Researcher: The target is a DarT ssDNA thymidine ADP-ribosyltransferase family protein from Pseudomonadota, and the binder is a nanobody.

Target: MLNLIAMLRHPLNAAILSADQSTRGLIVEAAVEKRKIKFVWHFTRLENLDSILLNGLVPRAILEAQSTSAIYNDAYRLDGEKAANCLSIGHPNYKMFFSLRQHNPQQEWVVLACKPSILWLKDCAFCYENAASSNVKAIPLASRKGLGAFEKLFSPADGKPCRTDLKLPDDCPTNPQAEVLVFDIIEPKYILGAVCQSSSRRDELKAKYPNFGFLYHKSLFSARMDYSHWK

Starting design: QWQLVESGGGLVQAGGSLRLSCTASGFIFSDLVMGWYRQTAGNEREWVALINSRGVAVYADSVKGRFTISRDNAKNTVYLQMNSLKPEDTAVYYCTARRDDDDYDYFGRYWGQGTPVTVSS

In silico complex, binder last:
């Protein structure tokens, strides 16, 4: 009976993709599946959570154009890509996250768990290191999209051991500062829930938002296991 | 109620062939991305192949050139033709379905019960 209601995932509710969009999407989806990517991560200040669960992740340029009072997640979005949301595959960008947390140690954060289908359904740029780095910015934006750019996330990094010697999981980009820029609103349907800094916060949010999943887990607030190789 | 029913699994000698079938009911089949995954004991399910509603197929590197996914929209059926089978291909093979949008993916993907394939050396 419940699966007959799931058939109310009516064809009228499905996104209709062009042949080219569907094919490009399938190619990226295959690469995502090969990497066993289950989540895409976005860390944000706790006070942003209510708006995000209601409105989705909204790029800063859209928020500014609407004259909203939203508290921006990333004050040093200095890469100039205000038209994008910044996400991470495998693990949050712990270097950026640590830097932001040191600027305001009293600030509480959450790590959003998002559906990996963002990677093939949304307009994404794949940045093999921090998006603000001169190496990434030297690459034309169009060349930072598609399968080739996605696969570069997992290429060996100059001056570092190979991925096997770093013991990186299949789903982790080589460089811990690798990022995905998403040039769309990420609607609430893509948001599975959040990982919290404490069990008490997890329980509070579970009660407030019963349709979303909440976990308490320290690892997403910490460095990757290979942190000593990345200064 | 929806169903995904796999068939065609069994025992085969290395170098042999098998054809798996999966019939979907309770879906608008022409809207689906269909696929095959496989699982060995003690491991996570491993992606094998996907085919979108327009017949475009993608394959895992380990099976590319040996396996072919195809679909028959009139019969609501997806197939996996497995040629040049190796002992490493021994697994339970699962049919999967999802819509082209991702509302149902990863955490809402539909799965069959699986059909075992054993490739003897």
């Amino acid at each position: 009976m419940l699966n007959l209601i799931a058939m109310l995932r009516h064809p009228l509710n499905a996104a209709i993709l062009s042949a080219d969009q569907s094919t490009r999407g399938l190619i990226v989806e295959a690469a995502v599946e090969k990497r066993k990517i289950k989540f895409v991560w976005h860390f944000t200040r706790l006070e942003n959570l209510d708006s995000i669960l209601l409105n989705g992740l909204v790029p800063r340029a859209i928020l500014e154009a609407q004259s909203t009072s939203a508290i921006y997640n990333d004050a040093y979005r200095l890469d100039g890509e205000k038209a994008a949301n910044c996400l991470s595959i495998g693990h949050p960008n712990y270097k950026m996250f640590f830097s932001l947390r040191q600027h305001n140690p009293q600030q509480e954060w959450v790590v959003l768990a998002c559906k990996p289908s963002i990677l093939w359904l949304k307009d994404c740029a794949f940045c093999y290191e921090n998006a603000a780095s001169s190496n990434v910015k030297a690459i034309p934006l169009a060349s930072r999209k598609g399968l080739g750019a996605f696969e570069k996330l997992f290429s060996p990094a100059d001056g570092k051991p190979c991925r096997t010697d770093l013991k990186l999981p299949d789903d982790c980009p080589t460089n811990p500062q690798a990022e995905v820029l998403v040039f769309d609103i990420i609607e609430p349907k893509y948001i599975l829930g959040a990982v919290c800094q404490s069990s008490s916060r997890r329980d509070e949010l579970k009660a407030k938002y019963p349709n979303f999943g909440f976990l308490y887990h320290k690892s997403l607030f910490s460095a990757r296991m290979d942190y000593s190789h990345w200064k | 109620q929806w169903q995904l029913v796999e068939s065609g699994g069994g025992l085969v000698q290395a170098g042999g062939s098998l054809r798996l079938s999966c019939t979907a009911s309770g879906f608008i089949f022409s809207d689906l991305v269909m696929g095959w995954y496989r699982q060995t004991a003690g491991n996570e399910r491993e992606w094998v192949a996907l085919i979108n509603s327009r017949g475009v197929a993608v394959y895992a590197d380990s099976v590319k050139g040996r396996f072919t996914i195809s679909r028959d929209n009139a019969k609501n059926t997806v197939y996996l033709q497995m040629n040049s089978l190796k002992p490493e291909d021994t697994a339970v093979y699962y049919c999967t379905a999802r819509r082209d949008d991702d509302d149902y993916d990863y955490f809402g993907r539909y799965w069959g019960q699986g059909t075992p394939v054993t490739v003897s050396s």

How does the starting design sit?

Modeller: Every structure and outcome here is computed rather than measured. Numbering runs sequentially along each chain, not by an antibody scheme.

The binder covers a helical stretch of the target. Its CDR2 residues Leu50, Asn52 and Val58 surround target Leu26, while framework Tyr37 and Trp47 meet target Glu33. From CDR3, Arg98 and Arg109 form salt bridges with target Glu29. This design is our initial baseline.

Researcher: Binder Phe107, in CDR3, rests against target Leu192. Is p.Phe107Tyr likely to harm binding?

Modeller: Yes, it is predicted to be very harmful. The variant has no reliable pose. The added hydroxyl may be awkward to bury beside a leucine.

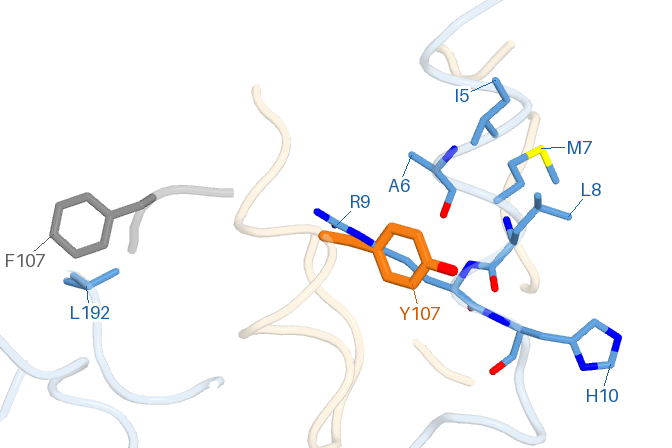
p.Phe107Tyr overlaid on the baseline pose, with the old side chain gray, the new one orange, and target residues including Leu8, Arg9 and Leu192 blue. Throughout, dashed lines are the polar contacts of just the one model drawn; the description keeps to bonds found in a majority of the models.

Researcher: Binder Tyr104, also in CDR3, has no steady target contact. Does p.Tyr104Glu undermine what the baseline does well?

Modeller: Yes, predicted binding is worse, and placement becomes uncertain. No lost contact explains this, though another negative charge might disturb an already acidic loop.

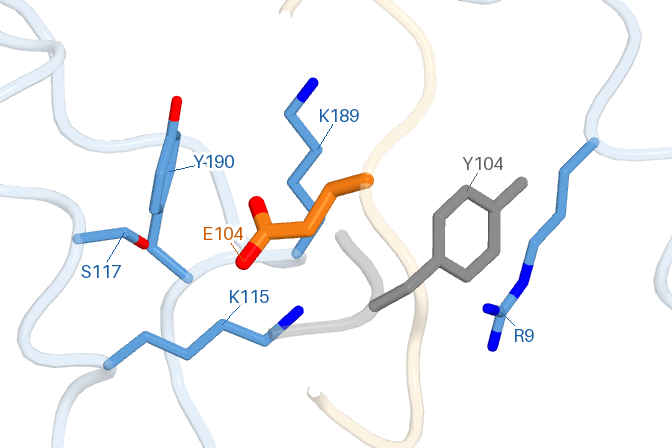
p.Tyr104Glu overlaid on the baseline pose, with target Lys115, Ser117 and Lys189.

Researcher: CDR3's Arg99 also lacks a steady target partner. Should p.Arg99His be considered a gain-of-binding variant?

Modeller: No, a large loss is predicted. No dependable pose emerges, and the contacts do not say why.

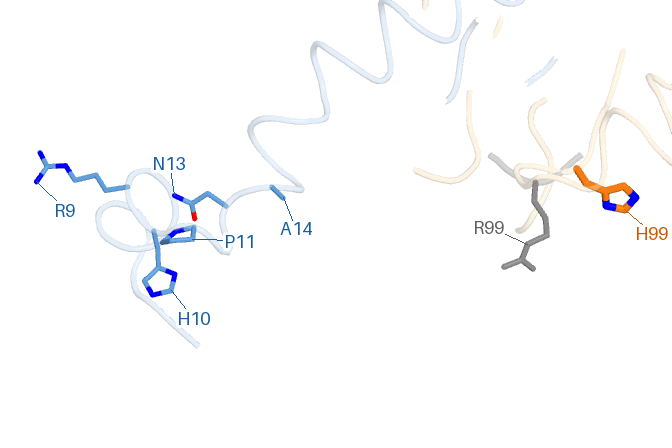
p.Arg99His with target His10, Pro11 and Asn13.

Researcher: Binder Val56, in CDR2, only grazes target Thr23 and Leu26. Keep or toss p.Val56Leu?

Modeller: Toss; modelled binding worsens. The binder is no longer placed with confidence, perhaps because the longer leucine crowds the helix.

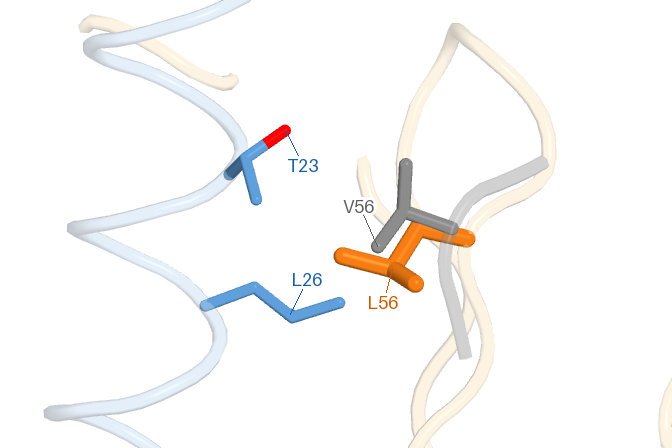
p.Val56Leu with target Thr23 and Leu26.

Researcher: Back at binder Tyr104, with no steady contact, is p.Tyr104Trp likely to be harmful?

Modeller: Yes, severely so in the predictions, and the pose is unresolved. Tryptophan retains aromatic character, so that alone appears insufficient here.

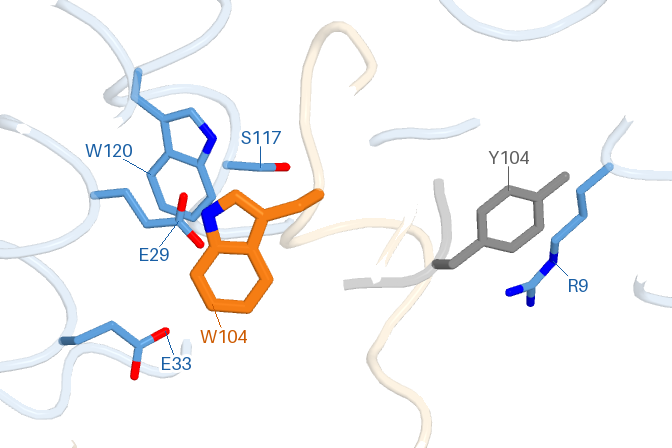
p.Tyr104Trp overlaid on the baseline pose, with target Glu29, Ser117 and Trp120.

Researcher: Does p.Tyr104Phe, which removes only that tyrosine's hydroxyl, undermine the baseline?

Modeller: Yes, predicted binding falls sharply, again without a reliable pose. Since all three replacements fare worse, tyrosine's ring and hydroxyl together may help shape CDR3.

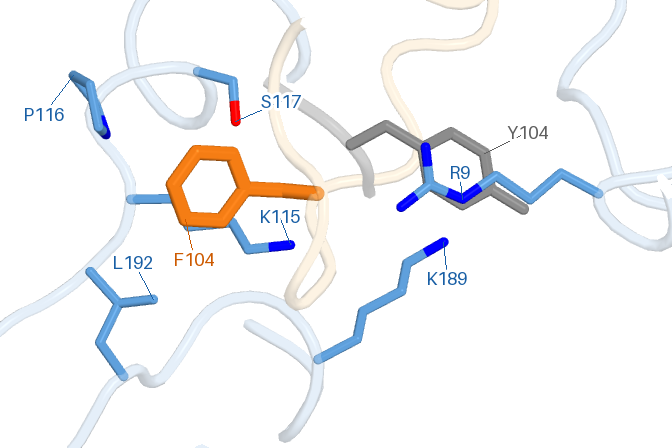
p.Tyr104Phe overlaid on the baseline pose, with target Lys115, Pro116 and Lys189.

Researcher: Binder Arg98 makes a salt bridge with target Glu29. Does p.Arg98Asn count as a gain of binding?

Modeller: No, it is expected to lose heavily. Placement becomes unreliable, plausibly because short, neutral asparagine supplies neither the reach nor the charge for that bridge.

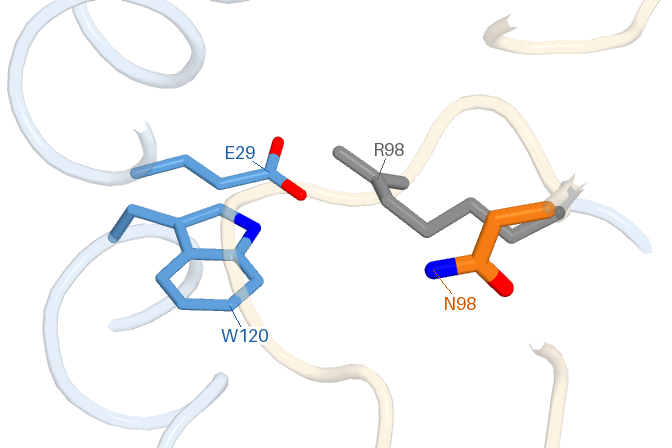
p.Arg98Asn overlaid on the baseline pose, with target Glu29 and Trp120.

Researcher: Returning to binder Arg99, with no steady hold on the target: keep or toss p.Arg99Asn?

Modeller: Toss; computed binding is far worse, with no settled pose. Both histidine and asparagine fare badly, so arginine's length or charge may support the neighbouring acidic stretch of CDR3.

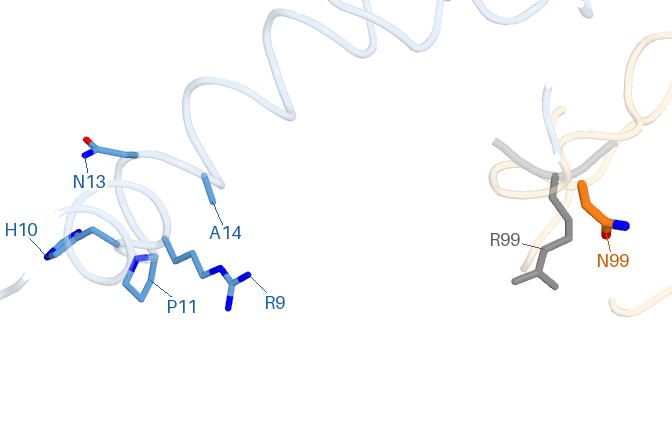
p.Arg99Asn with target His10, Pro11 and Asn13.

Researcher: Binder Asp101, in that stretch, just brushes target Ala15 and Leu121. Is p.Asp101Asn likely to harm binding?

Modeller: No, it is predicted to be beneficial, and this variant becomes the baseline. Asn101 makes no steady target contact here, so the contacts do not explain the gain. Removing a charge near nonpolar target residues, or easing repulsion within CDR3, might help.

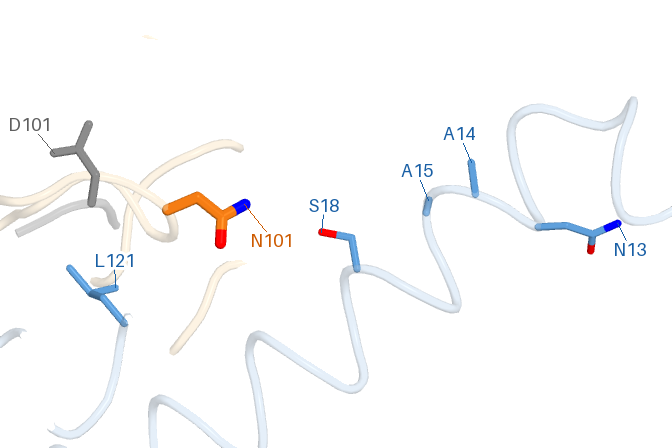
p.Asp101Asn with target Ala15, Ser18 and Leu121.

Researcher: In this baseline, binder Phe107 only skims target Leu192. Does p.Phe107Tyr undermine binding in this setting?

Modeller: Yes, the predicted loss is again large, and the pose uncertain. So faint a contact hardly explains that; in both settings, the hydroxyl might instead upset the loop's conformation.

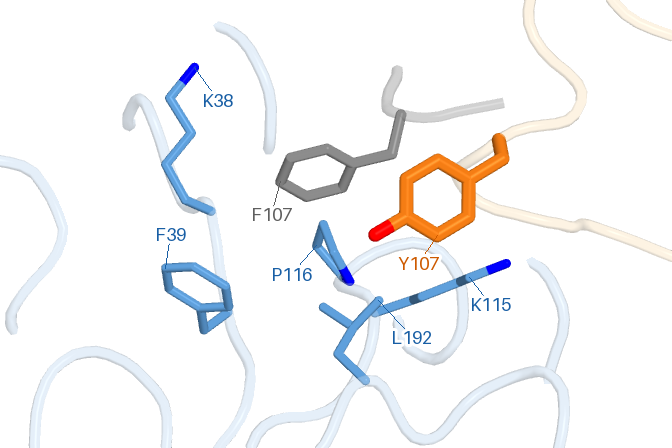
p.Phe107Tyr overlaid on the baseline pose, with target Phe39, Pro116 and Leu192.

Researcher: Binder Leu50, in CDR2, lies against target Leu26 and Glu29. Is p.Leu50Ile a gain-of-binding variant?

Modeller: No, modelled binding drops steeply, leaving no trustworthy pose. Isoleucine is similarly hydrophobic but branches nearer the backbone, which suggests that shape matters here.

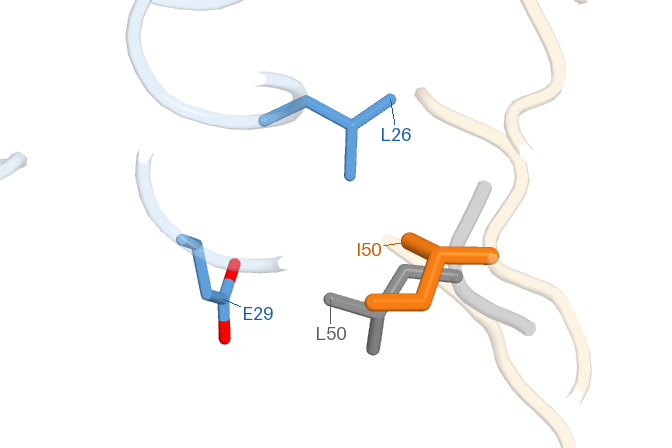
p.Leu50Ile with target Leu26 and Glu29.

Researcher: Nearby, binder Asn52 hydrogen-bonds to target Ser22 and Thr23 and leans on Leu26. Keep or toss p.Asn52Gln?

Modeller: Toss; binding is predicted to worsen greatly. The variant cannot be placed confidently. An extra methylene probably pushes the amide out of register with the two target hydroxyls.

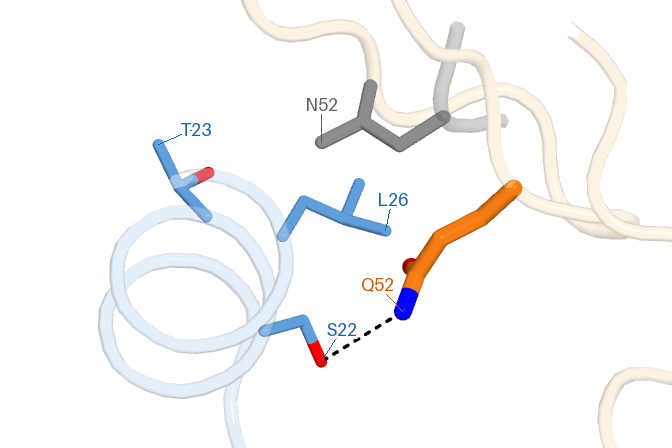
p.Asn52Gln with target Ser22, Thr23 and Leu26.

Researcher: CDR3's Arg109 forms salt bridges with both target Glu29 and Glu33. Is p.Arg109Gln likely to be harmful?

Modeller: Yes, the predicted harm is large, and no clear pose remains. The likely cause is that neutral glutamine cannot balance this acidic pair.

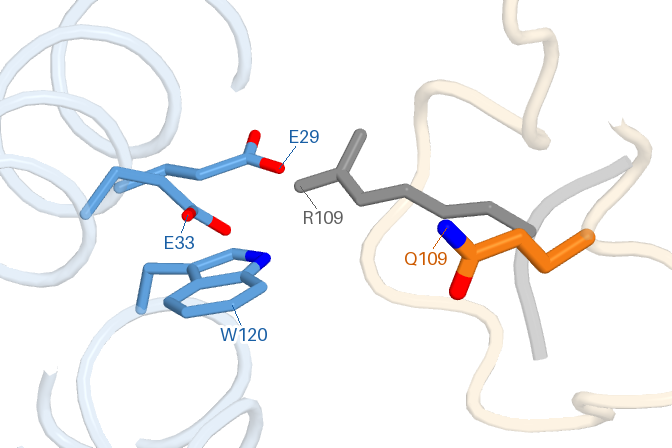
p.Arg109Gln overlaid on the baseline pose, with target Glu29, Glu33 and Trp120.

Researcher: Binder Arg54, in CDR2, sits against target Ala19. Does p.Arg54Phe undermine what the baseline does well?

Modeller: No, it builds on it, with better predicted binding, and joins Asn101 in the baseline. The pose shifts, and Phe54 lies across target Ser18, Ala19 and Ser22. A flat ring plausibly covers these small, uncharged residues better than a flexible, charged arginine.

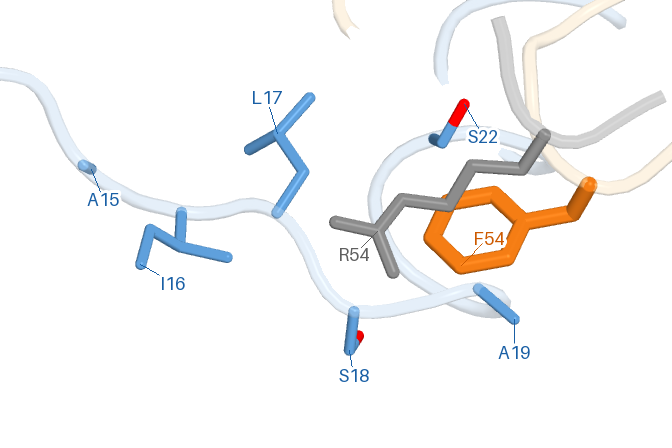
p.Arg54Phe with target Ser18, Ala19 and Ser22.

Researcher: CDR3's Asp100 nestles against target Leu17 and Ser22 and hydrogen-bonds to that serine. Should p.Asp100Glu be considered a gain of binding?

Modeller: Yes, a gain is predicted, so the substitution enters the baseline. Glu100 keeps the hydrogen bond but loses the packing, and binder Val56 loses the snug contact it has by now with target Leu26. The longer side chain might reach the serine with less strain, but the contacts alone do not account for the improvement.

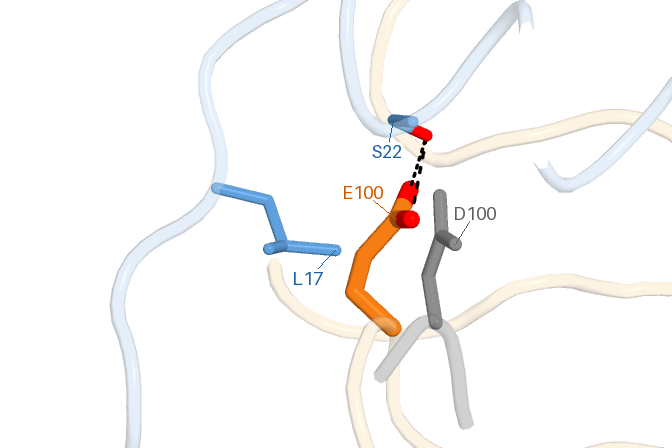
p.Asp100Glu with target Leu17 and Ser22.

Researcher: Binder Asp105, in CDR3, now forms a salt bridge with target Lys115 and rests against Lys189. Keep or toss p.Asp105Trp?

Modeller: Toss; computed binding is much worse. Trp105 lies against target Pro116 instead. That nonpolar contact apparently cannot replace a carboxylate beside two lysines.

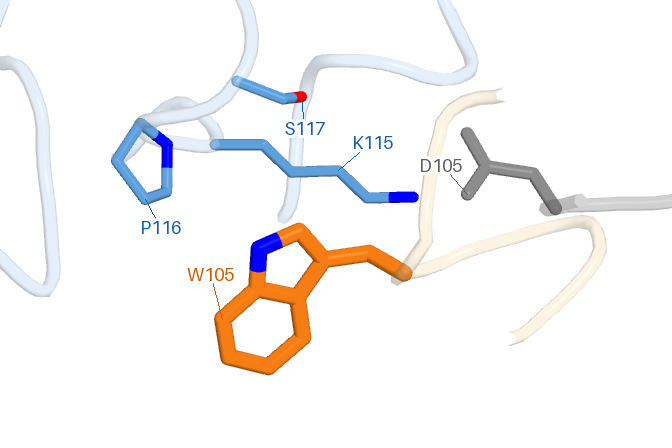
p.Asp105Trp, with the baseline binder overlaid on the variant's pose and target Lys115, Pro116 and Ser117 drawn.

Researcher: Which design comes out best overall?

Modeller: The one carrying p.Arg54Phe, p.Asp100Glu and p.Asp101Asn. It is predicted to bind far better than the start, with a confidently modelled interface.

Final design: QWQLVESGGGLVQAGGSLRLSCTASGFIFSDLVMGWYRQTAGNEREWVALINSFGVAVYADSVKGRFTISRDNAKNTVYLQMNSLKPEDTAVYYCTARRENDDYDYFGRYWGQGTPVTVSS

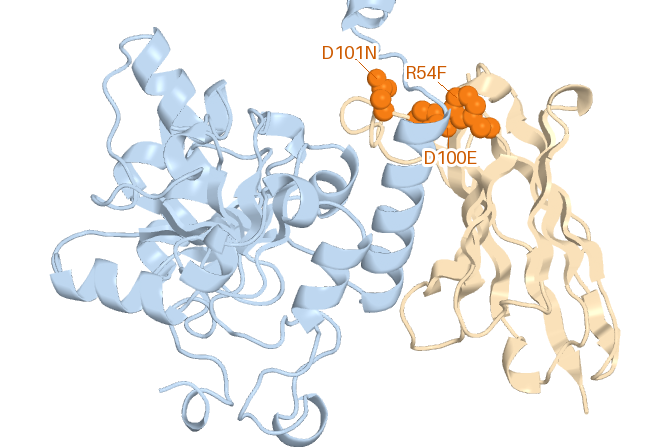
The whole final complex, with the target pale blue, the binder pale orange, and binder Phe54, Glu100 and Asn101 as orange spheres.

Researcher: So what does this target want from a binder?

Modeller: The predictions favor close-fitting hydrophobic side chains around target Leu26 and Ala30, supplied by binder Trp47, Leu50 and Val58, and an aromatic ring at binder position 54 over target Ala19. Target Ser22 takes hydrogen bonds from binder Asn52 and Glu100. Neutral binder Asn101 ends up hydrogen-bonded to the backbone of target Ala15 and touching Leu17.

Around this core, they favor complementary charges: binder Arg98 for target Glu29, and binder Glu44, Asp61, Asp102 and Asp105 for target Lys38, Lys34, Lys189 and Lys115, respectively. Binder Tyr37 and Asp103 add hydrogen bonds to target Glu33 and Ser117.

On the binder, they argue against removing the charges at 98, 105 or 109, although Arg109 has no steady contact in the final pose, and against the modest reshaping tried at 50, 52 and 56. They also favor leaving Arg99, Tyr104 and Phe107 alone: a loop residue with little target contact is not necessarily free to change.